A phenylalanine on one of the target's helices offers a broad aromatic face in a site otherwise rich in lysine and arginine. The target is the protein component of ribonuclease P from Bacteroidota, and the binder was a 74-residue minibinder. All structures and outcomes here were computed, and nothing was measured.

Target sequence: MSQTFQKTEILKSKTVFGELVQKGASTKKHPFVLLWKKMENSQEFPIRIAFSVSKKRFPLAVDRNAMKRKIREIYRLNKNNWYAKLDANYAVLLIYTSNEKRKTAEMETQLKKVFDLFLSHAEPNC

Starting binder sequence: SREYKRRFRRLLRRYKEVKAKRPPGDEEEEIEEIRLALALRHLYRLLQEEGYDFGLDDPDAAEAVHEFDVDFAQ

In silico complex, binder last:
């Protein structure tokens, strides 16, 4: 599978976002919180995802944009491994909750852990 | 919009309760506070799209609504 990040992998729906934040399930591995909801509609890819960084913790837009870019890159490089393990379709919000910049290797380790928890909770019999 | 305003007020009350009672290091309450902030942000933006500037005269509402930068809509 291509590792490019397609527009059909982006969570765009405000309605789905609202349902996700109000009713979705959650899992956590510091510095990440992951919200997720199983989707009943067909999707080209198993996950539609959005990313969030705290303005309170990163007041400068340049720092938030740099953090989001780093998180998206880690996701882009790993997503096909997670897609291969999913039988259903999901909406996901990935939230960075630390006030610290962290090395990419540490962020990748923890992001993999939070996705492993998501996989185990979303599809426990797989 | 009347339904959105009602939900906003309800979620704001819950947000204040969670903030006031959150024990240090309680993972479940931290997640609940984050979800409430994001839900308040969502409702505020829906009201804003209808032309209302609703709810931000409350400092806790302003804090919650502005807490997170979300990168999902292009």
């Amino acid at each position: 599978m291509s590792q490019t990040f397609q527009k059909t992998e982006i969570l765009k729906s405000k309605t789905v976002f609202g349902e996700l934040v109000q009713k979705g399930a959650s899992t956590k591995k510091h510095p990440f919180v992951l919200l997720w909801k199983k989707m009943e509609n067909s999707q080209e890819f198993p996950i539609r995802i959005a990313f969030s960084v705290s303005k309170k913790r990163f007041p400068l837009a340049v720092d938030r944009n740099a953090m989001k870019r780093k998180i998206r890159e880690i996701y882009r490089l790993n997503k096909n491994n997670w897609y291969a393990k999913l039988d259903a379709n999901y909406a996901v919000l990935l939230i960075y909750t630390s006030n610290e910049k962290r090395k990419t290797a540490e962020m990748e380790t923890q992001l993999k852990k939070v996705f492993d928890l998501f996989l185990s909770h979303a599809e426990p019999n797989c | 919009s009347r339904e959105y305003k009602r939900r906003f007020r309800r979620l704001l009350r819950r947000y204040k309760e969670v903030k006031a009672k959150r024990p240090p290091g309680d993972e479940e309450e931290e997640i609940e506070e984050i979800r409430l902030a994001l839900a308040l942000r969502h409702l505020y933006r829906l009201l804003q799209e209808e032309g209302y500037d609703f709810g931000l005269d409350d400092p806790d509402a302003a804090e919650a609504v502005h807490e997170f930068d979300v990168d999902f809509a292009q």

That phenylalanine is the target's F17. At the start, the binder's second helix lay across F17, V21 and L35 of the target, while a short binder strand paired with the target's strand at F51 and V53. Each variant was built on the running best and compared with it, and every swap refers to a binder position.

R35→M, in the second helix, ranked better. The arginine had hydrogen-bonded to the target backbone at V21, Q22 and G24 and rested against the target's L35. Methionine gave up those bonds but lay against both G24 and L35. A flexible, uncharged side chain probably suited this partly nonpolar patch on a positively charged protein. The variant became the running best.

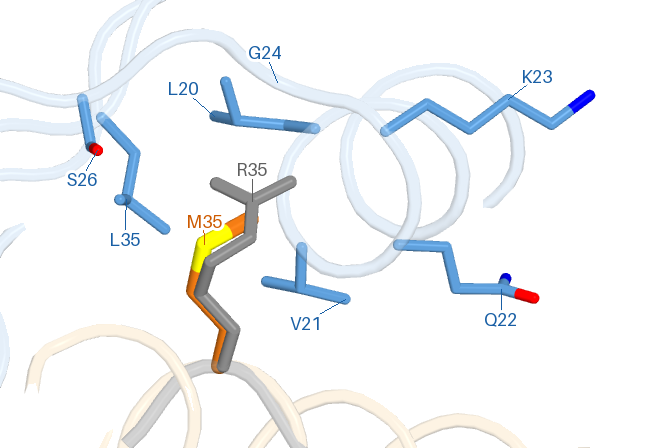
R35→M beside target V21, Q22, G24 and L35, with the old side chain in gray, the new one in orange and target residues in blue. Throughout, dashed lines are the polar contacts of just the one model drawn; some don't hold up in repeat predictions, and the text doesn't count them.

H42→N + E67→D + F68→L brought a large predicted loss. In the second helix, histidine had covered the target's F17 and G18, whereas asparagine only grazed G18 and Q22. At the end of the third helix, aspartate traded a salt bridge to target K56 for hydrogen bonds to S54 and the K56 backbone. Leucine, in the strand, kept the phenylalanine's partners, target S54 and I95. The blame could not be divided from this variant alone, and all the swaps were dropped.

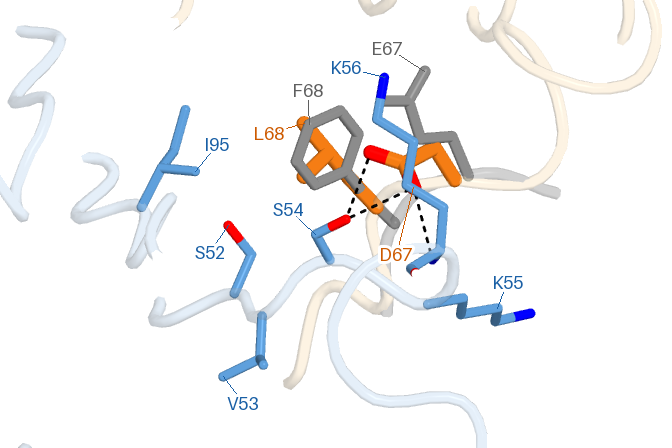
E67→D and F68→L near target S54, K55, K56 and I95.

H42→N by itself ranked worse and was also set aside. Asparagine again lost the target's F17 and hardly reached G18, which suggests that the histidine ring supplied useful cover there. The drop was smaller than before, so the swaps at 67 and 68 had probably added a cost of their own.

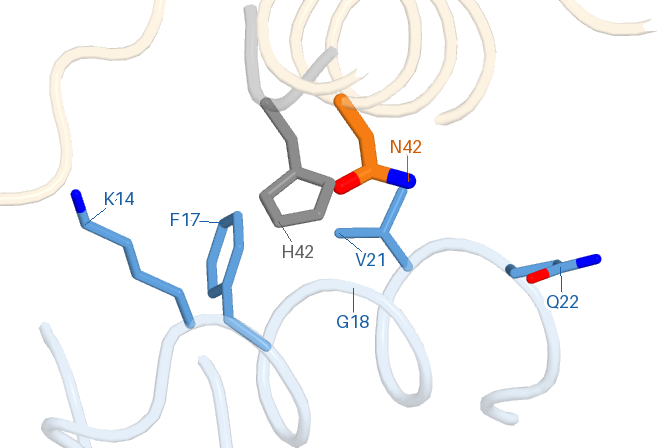
H42→N near target K14, F17, G18 and Q22.

With E49→D + F72→M, the modelled interface improved. Aspartate, in the second helix, kept the salt bridge to target K14, though it no longer packed against that lysine. In the binder's tail, phenylalanine had touched target A50, while methionine settled against L11, K12 and F17. A bendable chain may have fitted this spot more easily than a rigid ring, but neither swap was tested alone. Both were carried forward.

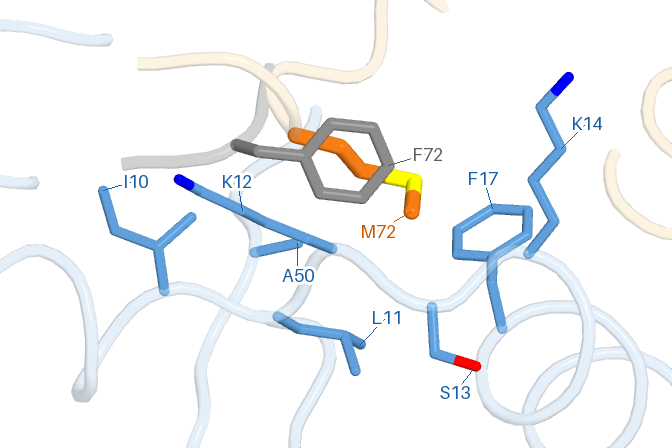
F72→M among target L11, K12, F17 and A50.

V70→Y was expected to reduce affinity sharply and was discarded. Valine pointed from the binder's strand onto the target's F17. Tyrosine kept that contact and also reached S52, but the binder's L38 lost touch with target I95. The likely explanation is crowding, since a large ring in a space suited to valine can disturb the packing around it.

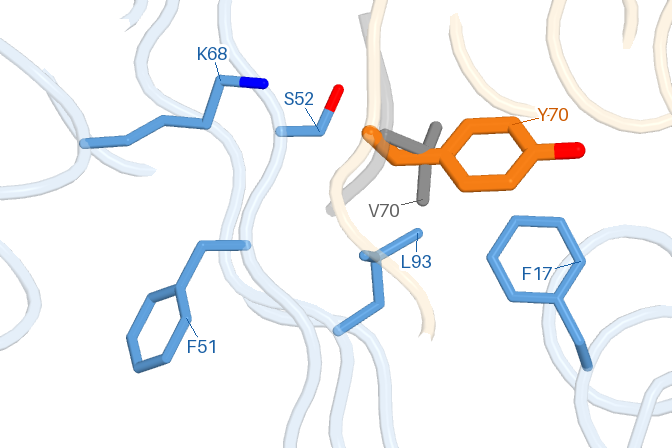
V70→Y near target F17, S52 and L93.

M72→R + Q74→Y left the ranking essentially unchanged, and the running best stood. Arginine abandoned the methionine's contacts with target L11, K12 and F17, touching I10 and approaching the like charge of the target's R72. Tyrosine, replacing a barely engaged glutamine at the binder's end, lay against target K14 and F17. Its new packing may have offset what was given up at position 72.

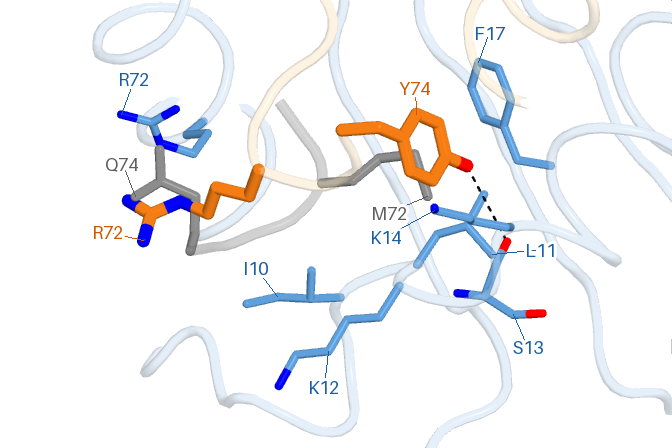
M72→R and Q74→Y near target I10, K14, F17 and R72.

The modelled interface deteriorated badly with E28→N + L38→Y, both in the second helix. Position 28 went from fleeting contacts to none that lasted. Leucine 38 had sat against target V21 and I95, and tyrosine added F17, L93 and a hydrogen bond to S52, while the binder's H42 came away from F17. Touching more of the target evidently did not mean fitting it better, perhaps because the ring was too bulky. Neither swap was kept.

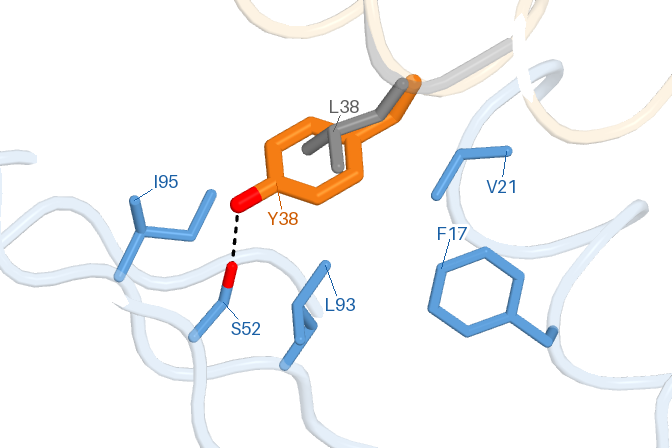
L38→Y among target F17, V21, S52, L93 and I95.

L38→N + M72→Q also ranked far worse and was dropped. Asparagine held on to target V21 but lost I95. Glutamine hydrogen-bonded to the backbone of target L11 and still met F17, though its packing on L11 and K12 was gone. Both swaps put polar amides where nonpolar chains had been, and the cost of shielding those groups from water may explain the result.

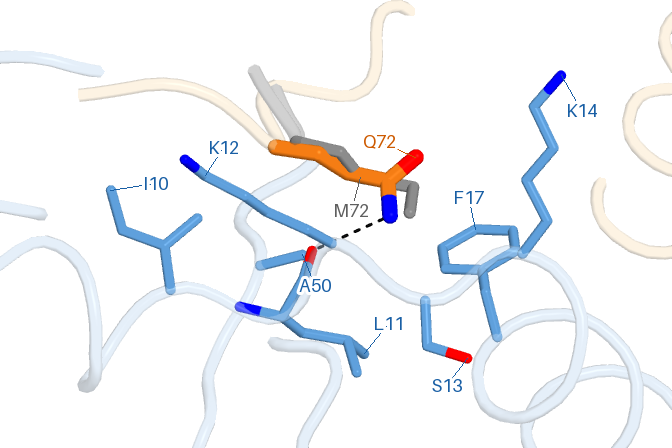
M72→Q near target L11, K12 and F17.

A39→S made no appreciable difference to predicted affinity and was not adopted. Alanine, in the second helix, had rested on the target's V21, and serine formed a hydrogen bond to that residue's backbone. A hydroxyl already bonds well to water, so a new bond to the target can bring little net benefit.

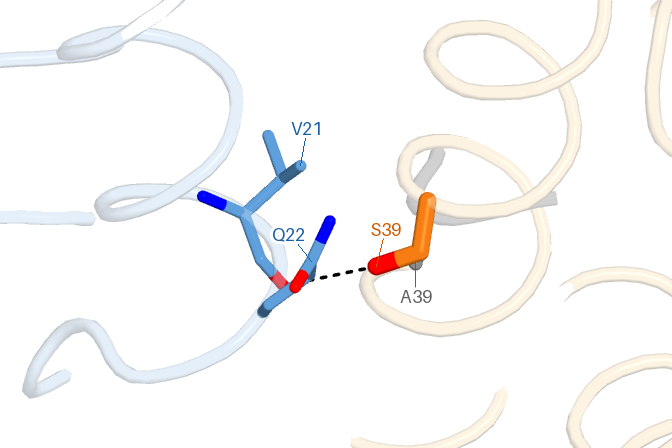
A39→S beside target V21 and Q22.

A large predicted loss followed M35→L + H42→S + D69→R, and the running best was retained. Leucine kept the target's L35 but lost G24, and serine kept F17 but lost G18. In the strand, aspartate 69 had formed salt bridges with target R64 and K68. Arginine preserved the backbone pairing but removed those bridges and brought positive charge to a positive patch. That reversal is a plausible culprit, although it was not isolated.

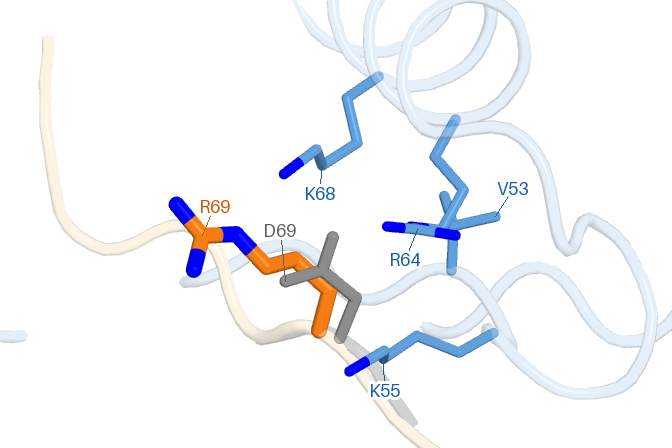
D69→R near target V53, K55, R64 and K68.

E27→D + E28→A + F68→H was expected to enhance affinity. Near the start of the second helix, glutamate 27 had bonded through backbone to target R57, whereas aspartate formed a salt bridge with target K28, as the binder's E30 now did too. Alanine 28 made no lasting contact, replacing a glutamate that had made little. Histidine 68 exchanged packing on target S54 and I95 for a hydrogen bond to S52. Better charge pairing and a polar ring beside the serines could each have helped. The swaps entered the running best together.

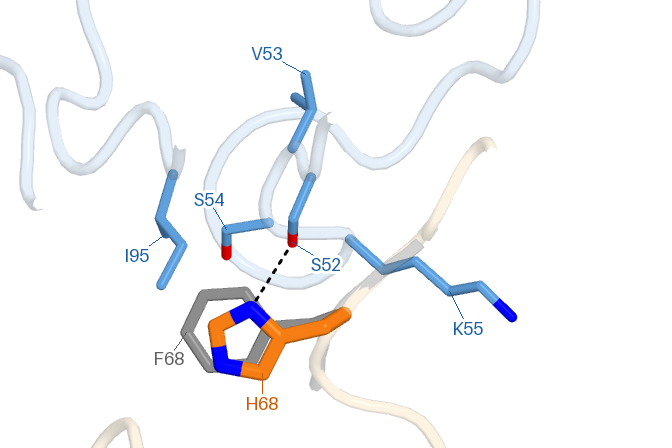
F68→H near target S52, S54 and I95.

I31→N + M35→Y + M72→W ranked much worse and was rejected. Isoleucine, in the second helix, had packed against target S26 and V33, while asparagine only brushed K28 and V33. Tyrosine stayed on the target's L35 and bonded to S26 but lost G24. Tryptophan left target L11, K12 and F17 for I10. The binder's D27 also lost its bridge to target K28, so the damage may have been spread along the interface.

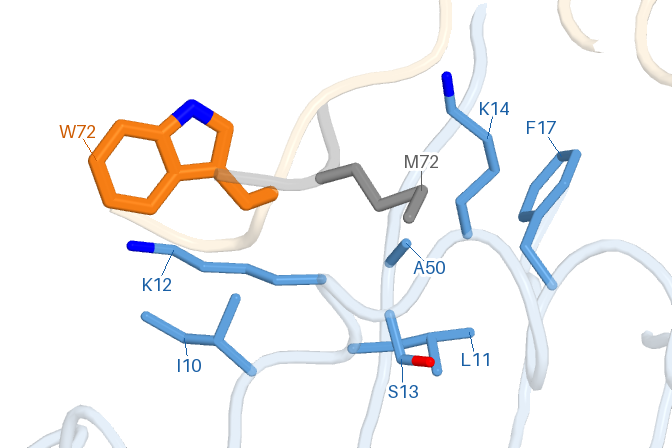
M72→W near target I10, L11, K12 and F17.

With D27→E + H42→R + M72→F, the modelled interface deteriorated markedly, and nothing was carried forward. Glutamate returned to target R57 at the expense of the K28 salt bridge. Arginine touched target G18 but not F17, and phenylalanine met F17 and A50 but not L11 or K12. The variant undid parts of earlier gains and added positive charge, and any of these changes could have mattered.

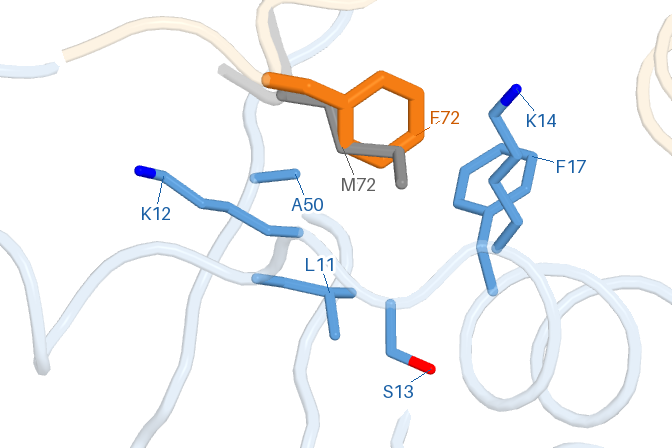
M72→F near target L11, K12, F17 and A50.

R41→D + D71→R was expected to reduce affinity greatly and was discarded. Position 41, in the second helix, had only skimmed the target's F17 and now made no stable contact. In the strand, arginine 71 kept the backbone bond to target F51 but placed its charge next to K68. The binder's D27 and E30 also lost their bridges to target K28. Repulsion at 71 is a reasonable inference, though the swap at 41 may have contributed.

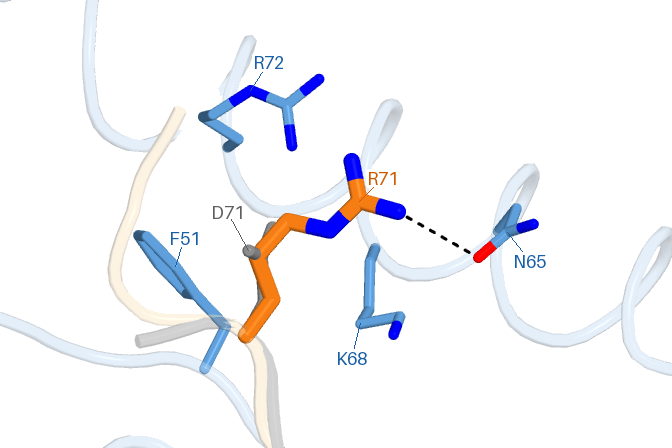
D71→R near target F51, K68 and R72.

L40→M ranked about level with the running best, which stayed in place. Neither side chain at this position in the second helix made lasting contact with the target, so a conservative swap presumably had little to alter.

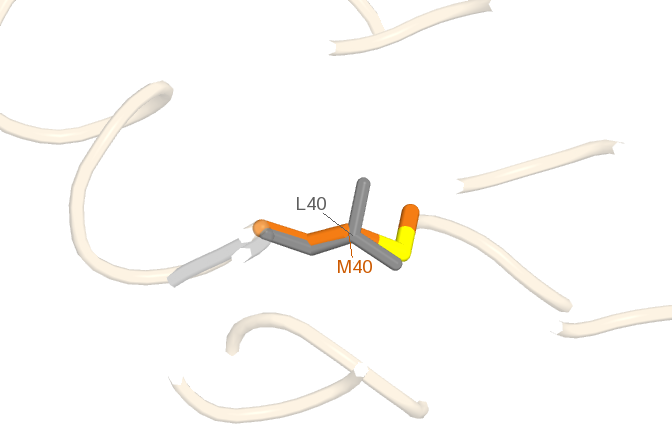
L40→M, with no target residue near enough to be drawn.

A39→S, tried on the updated running best, again produced no clear predicted gain or loss and was left out. Alanine had only grazed target V21 and Q22. Serine made the same bond to the V21 backbone as before, while the binder's H42 slipped off target F17. The extra hydrogen bond seemed to buy nothing overall.

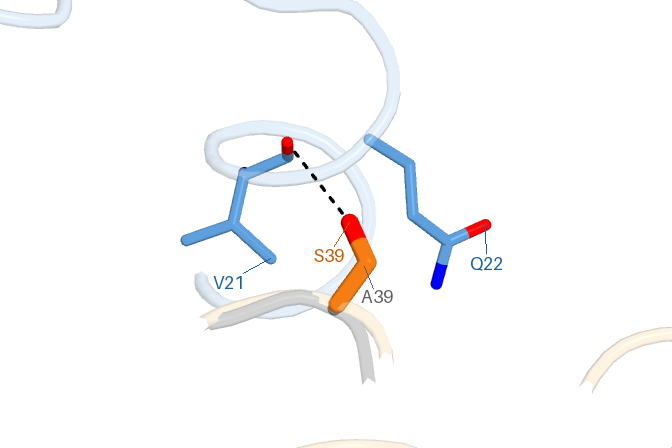
A39→S next to target V21 and Q22.

A39→S + H42→N + M72→K ranked about the same as the running best and did not replace it. Serine again bonded to the target's V21 backbone. This time asparagine stayed against target F17 and G18 and bonded to the backbone of K14, which may be why it was tolerated here. Lysine gave up all the methionine's steady contacts, and the contacts do not explain why that cost so little.

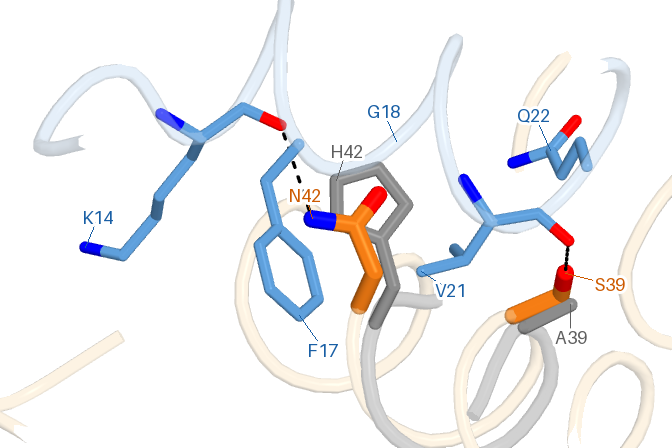
H42→N and A39→S near target K14, F17, G18 and V21.

The best design overall carried E27→D + E28→A + R35→M + E49→D + F68→H + F72→M. It ranked far better than the starting binder, and its interface was predicted with confidence.

Final binder sequence: SREYKRRFRRLLRRYKEVKAKRPPGDDAEEIEEIMLALALRHLYRLLQDEGYDFGLDDPDAAEAVHEHDVDMAQ

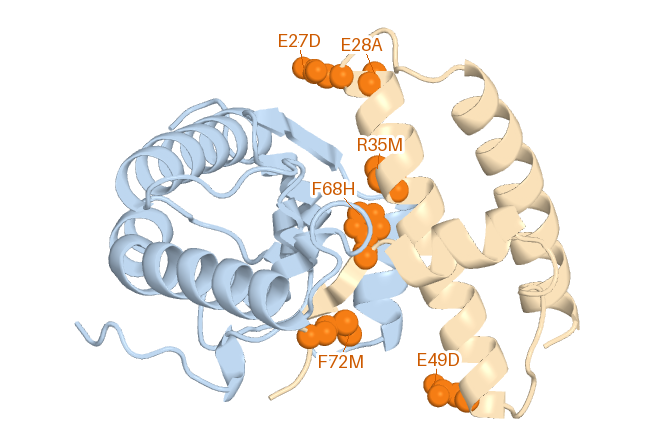
The final complex, with the target in pale blue, the binder in pale orange and the side chains that differ from the start as orange spheres.

For this target, the predictions favored a nonpolar center of moderately sized side chains. The binder's V70 lay on target F17, L38 on V21 and L93, M35 on G24 and L35, and I31 on S26 and V33. Methionine over arginine at 35 and valine over tyrosine at 70 were each shown by a single swap, while the preferences at 31 and 38 came from combined variants. Histidine at binder position 42 was the most dependable cover for target F17 and G18. Methionine at 72 fitted against target L11, K12 and F17, although some variants did as well without it.

Around that center, the predictions favored acidic side chains facing the target's positive ones: binder D27 and E30 at K28, D49 at K14, D69 at R64 and K68, and D71 near K68. The binder's strand paired with the target backbone at F51 and V53, with H68 bonding to S52. The changes to avoid were tyrosine at binder position 70 and, less certainly, bulky rings at 35 and 38, polar amides at 31 and 38, and arginine at 69 or 71. An added hydrogen bond or a wider spread of contacts was not enough by itself to improve predicted affinity.